Substitutions in a minibinder against a clostridial RimI-like acetylase

The target was a ribosomal protein S18 acetylase RimI-like enzyme from Clostridium, possibly a single domain of it. The binder had 64 residues, with two helices joined by a loop.

Target sequence: MIRLATILDMNEIMDIVKETIVDMDKNNNHQWNNEYPLSKDFEKDIENKELYVIEEEGRVSGFACINKDEPIEYKDIKWSKDKEAYIIHRLAIACKYRGRGNAYKLMKFAESLAIENNINYLKTDTMFSNPNAQKLFEKCGYKYAGILRFQGREENFFCYEKII

Starting binder sequence: MKKSVSRELAAEIFEEEVEEFLRQYESAVLNGLVAVTEEDIRVAAERALRRFAARVRREIEKQQ

Predicted structure:
């Protein structure tokens, strides 16, 4: 079941963040670290009603932030359309709940949310060294849109887009 | 033949899930910058009941 996150989900959200940082670090991926994301980033997402959780039998198994906030670096990408899009940020699935289609469900939920708000355009990105996210986006019908480097980061990021 | 869990086992499971809910509530009140609303409490309480129901179902399934 997918629903808006509440502040009472925070402990489970931050537990997923901690295990995700450990897992990323094992693969030399520093997209997430001890400085980002923090609980206050999710509090802002919750306050704005932009953070969604997926739960299984009353336990938070994953989350994603879905909003219209385009990173400023997105201006450097030659996107297929010059129009409003929903952006998927900070998607993660708890390790014990991976391989069950939870990430795919959150991606499809973002499409449904966009349609409900008369938006037919979605964007997202992932680090070059994250092939599982790249495969997920391709499975969801996203197309590669370009490569960018966020300010203050050494790694390249792959940008993806979907027109629905 | 309908199977069930004992009242004592069900109570133990329920107490554990209520304690988890109370930990979530306490953490949000002490550490959160955003106020906990009545709706937030209701959502979290319903979540606790779903955990309880799932655990009871799994205990019944072990008897098969």
């Amino acid at each position: 079941m997918i629903r808006l996150a509440t502040i009472l989900d925070m402990n489970e959200i931050m537990d997923i963040v901690k295990e995700t940082i450990v897992d990323m670090d094992k693969n030399n991926n520093h997209q997430w670290n001890n400085e980002y994301p923090l609980s206050k980033d999710f509090e802002k997402d919750i306050e704005n009603k932009e953070l969604y959780v997926i739960e299984e039998e009353g336990r938070v198994s994953g989350f994603a932030c879905i909003n219209k906030d385009e990173p400023i670096e997105y201006k450097d990408i030659k996107w297929s359309k010059d129009k409003e899009a929903y952006i998927i940020h900070r998607l993660a699935i708890a390790c014990k709940y991976r391989g069950r289609g939870n990430a795919y469900k959150l991606m499809k939920f973002a499409e449904s949310l966009a349609i409900e708000n008369n938006i037919n355009y979605l964007k997202t990105d992932t680090m070059f060294s994250n092939p599982n996210a790249q495969k997920l986006f391709e499975k969801c019908g996203y197309k590669y849109a370009g490569i960018l480097r966020f300010q203050g980061r050494e790694e390249n990021f792959f940008c993806y887009e979907k027109i629905i | 033949m309908k199977k069930s869990v004992s009242r004592e086992l069900a109570a133990e499971i329920f107490e554990e899930e209520v304690e988890e809910f109370l930990r979530q509530y306490e953490s949000a009140v002490l550490n959160g910058l955003v106020a906990v609303t009545e709706e937030d409490i209701r959502v979290a309480a319903e979540r606790a009941l779903r955990r309880f129901a799932a655990r009871v179902r799994r205990e019944i399934e072990k008897q098969q």

The site combined a helical patch of the target, where hydrophobic Ile7 and Leu8 lay near Asp9, Asn11, Glu12 and Glu43, with a strand and loop region carrying Glu55, Glu57, Gly58 and Arg59. The binder's first helix and loop lay mainly against the helical patch, while its arginine-rich second helix ran across both regions.

All structures and outcomes here were computed from models of the interface, and none was measured. Each design was compared with the reference, meaning the best design up to that point, initially the starting binder. All substitutions were in the binder.

Design 1 carried Q24M and R57K; binding to the target dropped, per the model. Binder Gln24 had hydrogen bonded to target Glu12, whereas methionine only grazed target Leu8 and Asn11. Lysine at 57 kept the positive charge but not the salt bridge to target Glu57. Either lost polar contact could have contributed, and neither substitution was kept.

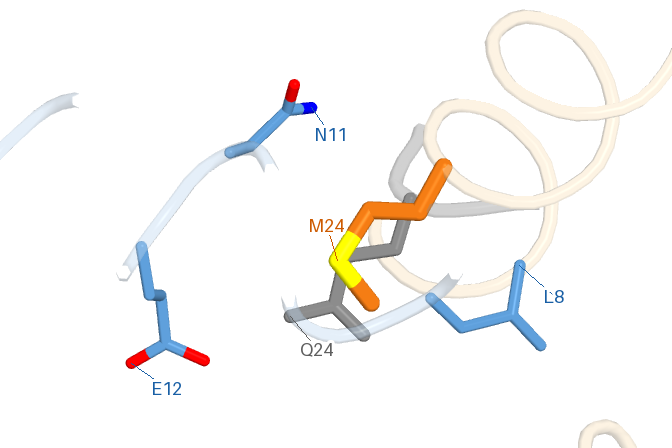
Q24M near target Leu8, Asn11 and Glu12, with the old side chain in gray, the new one in orange and target residues in blue. Each close-up shows one of several predicted models, with close polar atoms joined by dashes; the description keeps to bonds found in a majority of the models.

With E16D, Q24E and I41V, the predicted affinity of design 2 about equalled that of the reference. Binder position 16 made no lasting contact before or after, and position 41 still only brushed target Leu8. Glu24 replaced the hydrogen bond to target Glu12 with a nearby like charge. Binder Arg47 gained a hydrogen bond to the target's Leu8 backbone, which may have compensated. The reference stayed.

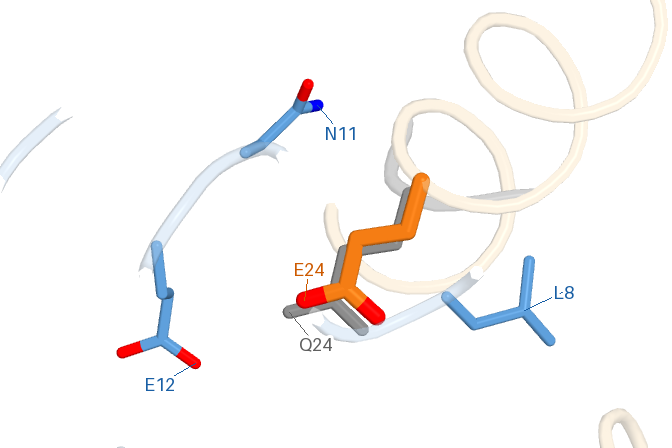
Q24E with target Leu8, Asn11 and Glu12.

Design 3, with Q24H and D40L, was likely a far poorer binder than the reference. The model could not place it reliably, so no new contacts could be read. The substitutions removed the glutamine bonded to target Glu12 and the second-helix aspartate resting against target Thr6 and Leu8. Both were discarded.

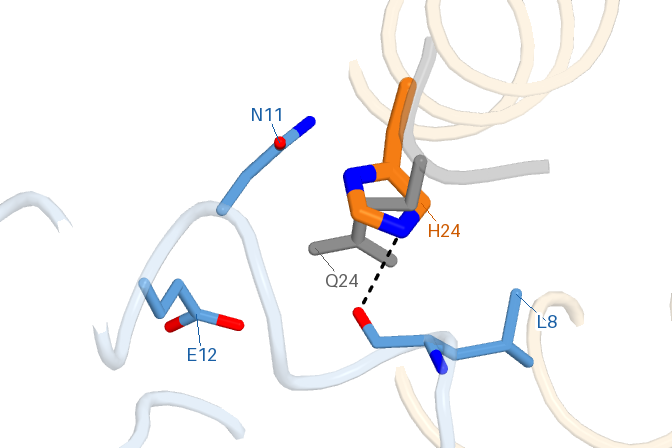
Q24H with target Leu8, Asn11 and Glu12.

Swapped into the reference, E17R, L33V and R50K severely impaired predicted binding in design 4. Binder Glu17 had formed a salt bridge with target Arg59, so an arginine there might have been repelled. Binder Leu33 had touched target Glu43, and Arg50 had paired with target Glu55 and lain against Met1. The new complex was too uncertain to separate these effects, and the set was dropped.

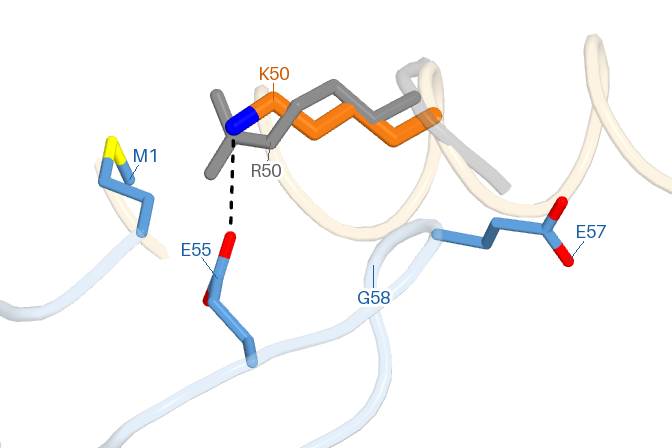
R50K with target Met1, Glu55, Glu57 and Gly58.

In the presence of A28L and R47M, modelled binding of design 5 appeared greatly diminished, with no dependable placement on the target. Binder Arg47 had formed salt bridges to target Asp9 and Glu12 and a hydrogen bond to the Gly58 backbone, none of which a methionine side chain could reproduce. Leucine may also have crowded target Ile7, where the small Ala28 had fitted. Neither was retained.

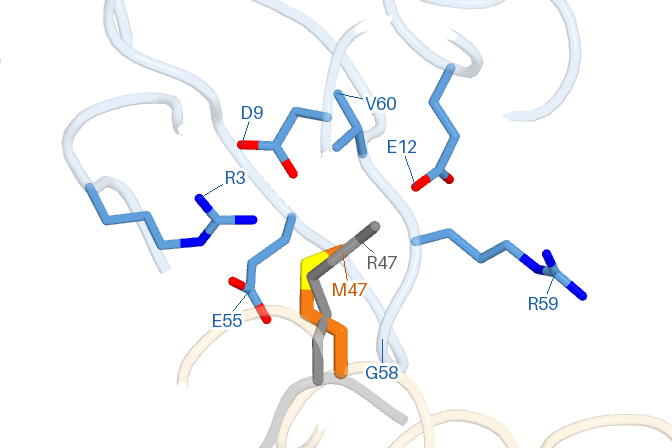
R47M with target Arg3, Asp9, Glu12, Glu55, Gly58, Arg59 and Val60.

Design 6 tried Y25R, A44S and R50L; predicted binding fell. Binder Ala44 had sat against target Leu8, with Tyr25 at its fringe, so more polar replacements may have suited that hydrophobic side chain poorly. Leucine at 50 could not form a salt bridge with target Glu55. The binder's position was unresolved, and the reference stood.

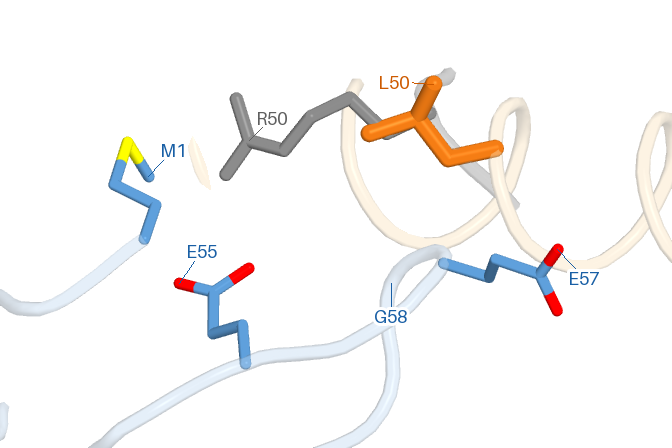
R50L with target Met1, Glu55, Glu57 and Gly58.

The computed affinity conferred by A28T and R51Y in design 7 trailed the reference by a wide margin. Threonine put a branched, polar group where alanine had met target Ile7. Tyrosine replaced an arginine that had lain along target Gly58 and Arg59 and hydrogen bonded to the Gly58 backbone. No trustworthy complex emerged, and the pair was set aside.

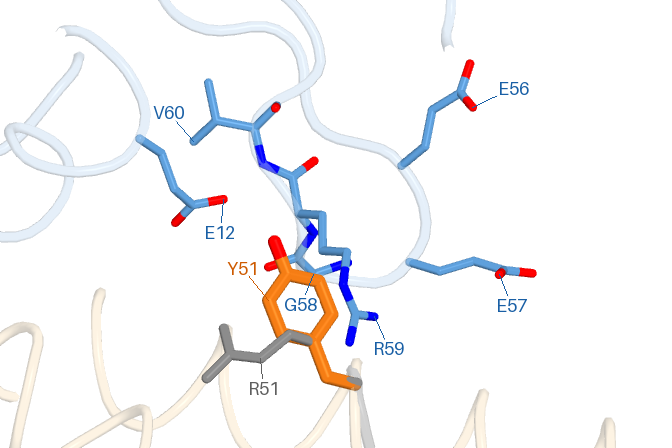
R51Y, with the variant laid onto the earlier design's pose, beside target Glu12, Glu56, Glu57, Gly58, Arg59 and Val60.

N31Q and D40E made design 8 likely a poorer binder than the reference. Each lengthened a side chain by one methylene without changing its chemistry. Binder Asn31 had only skimmed target Glu43, while Asp40 had fitted against target Thr6 and Leu8, perhaps with little room to spare. The uncertain model could not confirm this, and neither was kept.

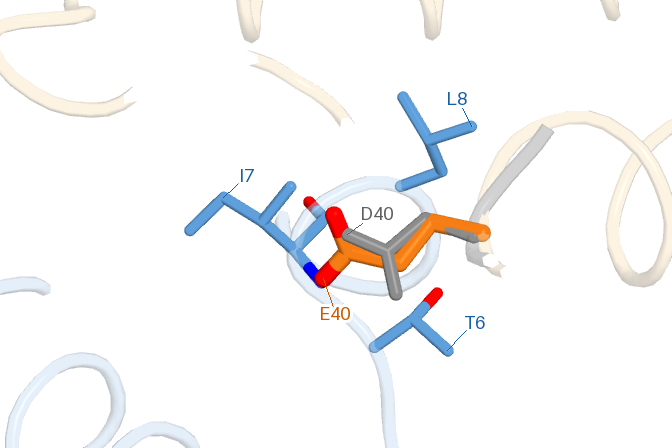
D40E with target Thr6, Ile7 and Leu8.

Introduced together in design 9, Y25H and R51K sharply weakened predicted binding and left its orientation in doubt. Binder Tyr25 had made only glancing contact with target Leu8. Lysine preserved the charge at 51 but lacked the flat guanidinium group, which may have mattered for the fit along target Gly58 and Arg59. The reference was unchanged.

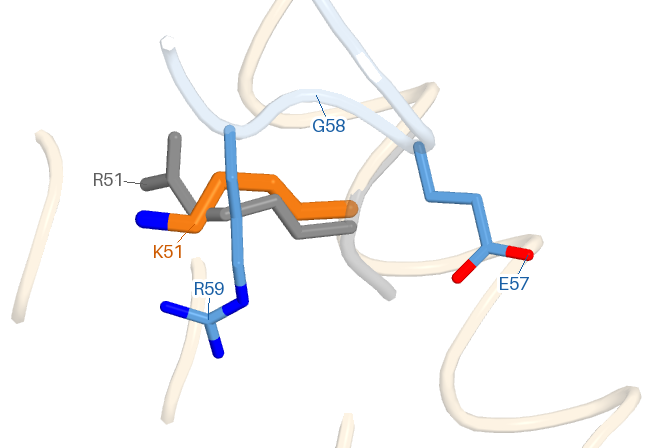
R51K with target Glu57, Gly58 and Arg59.

With R50I and R57S present, modelled binding of design 10 appeared essentially unaffected. Binder Ile50 gave up the salt bridge to target Glu55 and the contact with Met1, settling against target Glu57 and Gly58 and removing a positive charge near target Arg3. Ser57 lost the salt bridge to target Glu57, but binder Arg47 gained one to Glu55. Both original arginines thus seemed replaceable when other contacts made up the difference. The reference was retained.

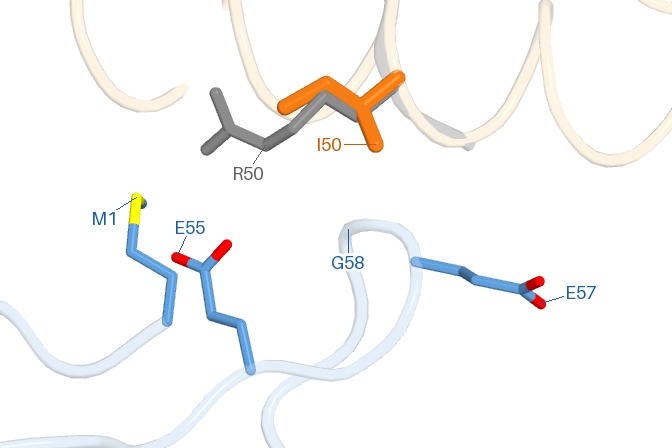
R50I with target Met1, Glu55, Glu57 and Gly58.

Design 11 tested Q24H and R50Y; binding dropped steeply, per the model, which found no convincing arrangement. Rings replaced the flexible binder side chains that had reached target Glu12 and Glu55. His24 had now appeared in two poor designs, though always alongside another substitution, so its own share remained unknown. Both were dropped.

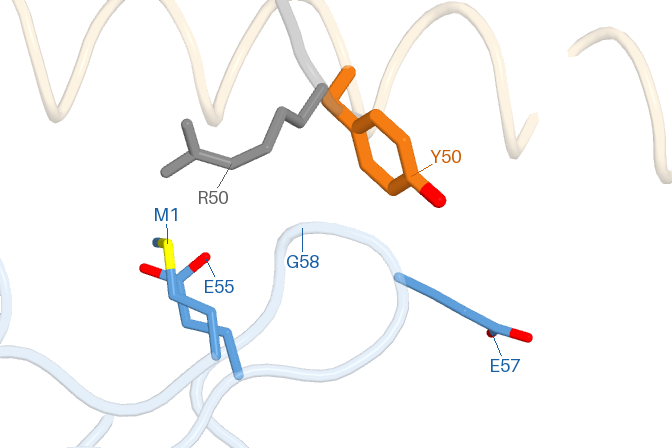
R50Y with target Met1, Glu55, Glu57 and Gly58.

With S27E, D40A and V43A, the expected affinity of design 12 fell far below that of the reference. Binder Ser27 had hydrogen bonded to target Asn11, and glutamate put a longer, charged group near an acidic surface. The alanines trimmed side chains that had together covered target Arg3, Thr6 and Leu8. Lost packing was plausible, but no reliable structure showed it. None was carried forward.

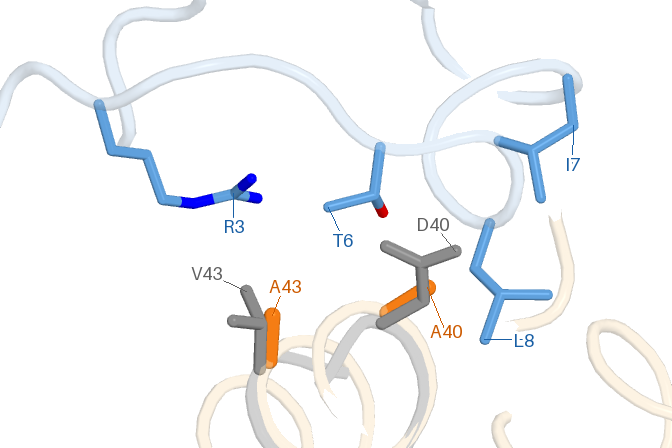
D40A and V43A with target Arg3, Thr6, Ile7 and Leu8.

Design 13, carrying L33F, R50S and R51I, was likely a much poorer binder than the reference, and its docking was uncertain. Phenylalanine enlarged the binder loop residue beside target Glu43. The other substitutions removed the side chains that had bonded to target Glu55 and the Gly58 backbone. The set was discarded.

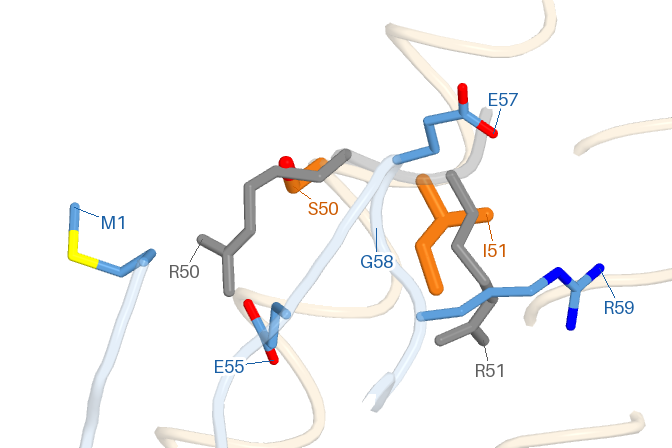
R51I and R50S with target Met1, Glu55, Glu57, Gly58 and Arg59.

Placed in the reference, D40Y, R51H and R57Y heavily impaired computed binding in design 14, again without a credible complex. Rings replaced the short aspartate against target Thr6 and Leu8 and the arginines bonded to target Gly58 and Glu57. Every design altering binder Asp40 or Arg51 had fared worse, suggesting that both fitted closely, although neither was changed alone. The reference remained.

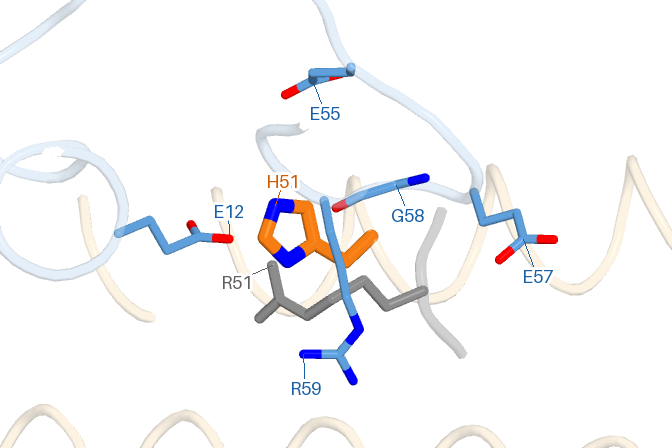
R51H with target Glu12, Glu55, Glu57, Gly58 and Arg59.

In the presence of Q24E and G32Y, predicted binding of design 15 appeared greatly enhanced. Gly32 in the binder's loop had hardly reached target Glu43, whereas tyrosine lay against target Ile7, Met10 and Glu43, covering hydrophobic surface that glycine could not. Glu24 again sat near the like charge of target Glu12. Binder Tyr25 closed onto target Leu8 and Arg47 bonded to that residue's backbone, while binder Leu33 and Val36 lost packing on target Glu43 and Leu8, respectively. Since Q24E had brought no evident gain in design 2, Tyr32 was the likelier source, though it was not tested alone. This design became the reference.

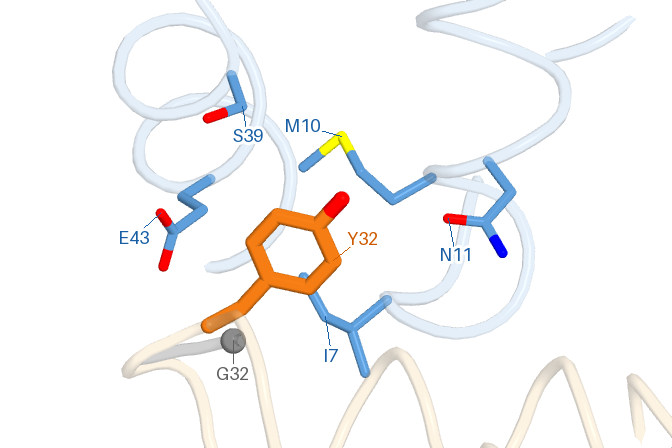
G32Y with target Ile7, Met10, Asn11, Ser39 and Glu43.

Design 16 added E24N, L33S and V34L; binding rose, per the model. Binder Asn24 removed a negative charge beside target Glu12 and hydrogen bonded to target Asn11. Ser33 kept the backbone hydrogen bond to target Glu43 and added one through its side chain. Leu34 kept valine's contacts with target Ile7 and Glu43, extended to Ile46 and Glu47, and made a backbone hydrogen bond to Glu43. Elsewhere, binder Tyr32 reached target Ser39 and Val36 returned to Leu8. Binder Glu20, however, came near the like charge of target Glu12, and Arg47 lost its bond to the Leu8 backbone and its packing on Gly58. No single substitution could be credited, and all three were kept.

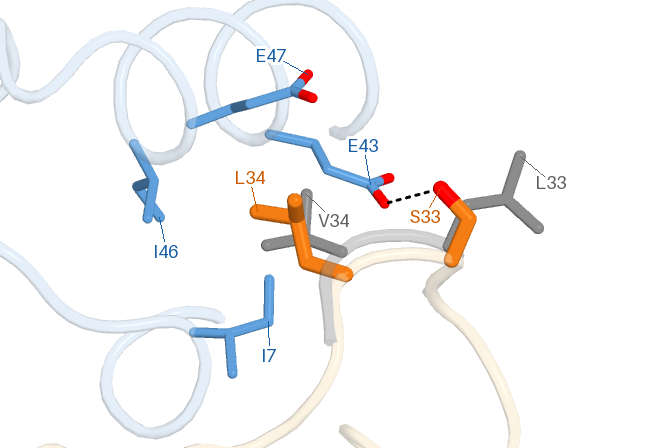
V34L and L33S with target Ile7, Glu43, Ile46 and Glu47.

Design 16 was the best overall, with a confidently modelled interface and far better predicted binding than the start. It differed from the starting binder by Q24N, G32Y, L33S and V34L.

Final binder sequence: MKKSVSRELAAEIFEEEVEEFLRNYESAVLNYSLAVTEEDIRVAAERALRRFAARVRREIEKQQ

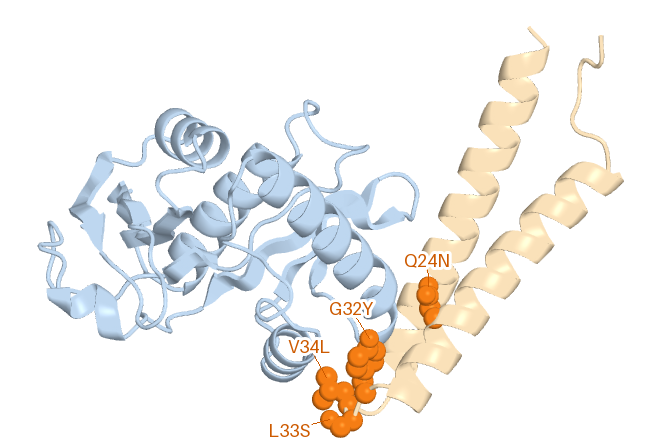
The whole final complex, with the target in pale blue, the binder in pale orange and side chains that differ from the start as orange spheres.

The predictions favored a binder loop that covered the target's helical patch: an aromatic residue at 32 against Ile7 and Met10, a small hydrogen-bonding residue at 33 for Glu43, and leucine at 34 reaching Ile46 and Glu47. On the binder's first helix, they favored neutral polar residues at 24 and 27 facing target Asn11, and glutamates at 17 and 20 paired with target Arg59. Compact binder residues Ala28, Asp40, Val43 and Ala44 fitted the stretch around target Thr6, Ile7 and Leu8.

On the second helix, the predictions favored keeping Arg47 for target Asp9 and Glu12 and Arg51 for the Gly58 backbone, while Arg50 and Arg57 were replaceable in one combination. They argued against larger residues at binder positions 28 and 40, histidine at 24, charge reversal at 17, and replacing Arg47 or Arg51. These cautions all came from combined substitutions, so each applied less firmly to any single position.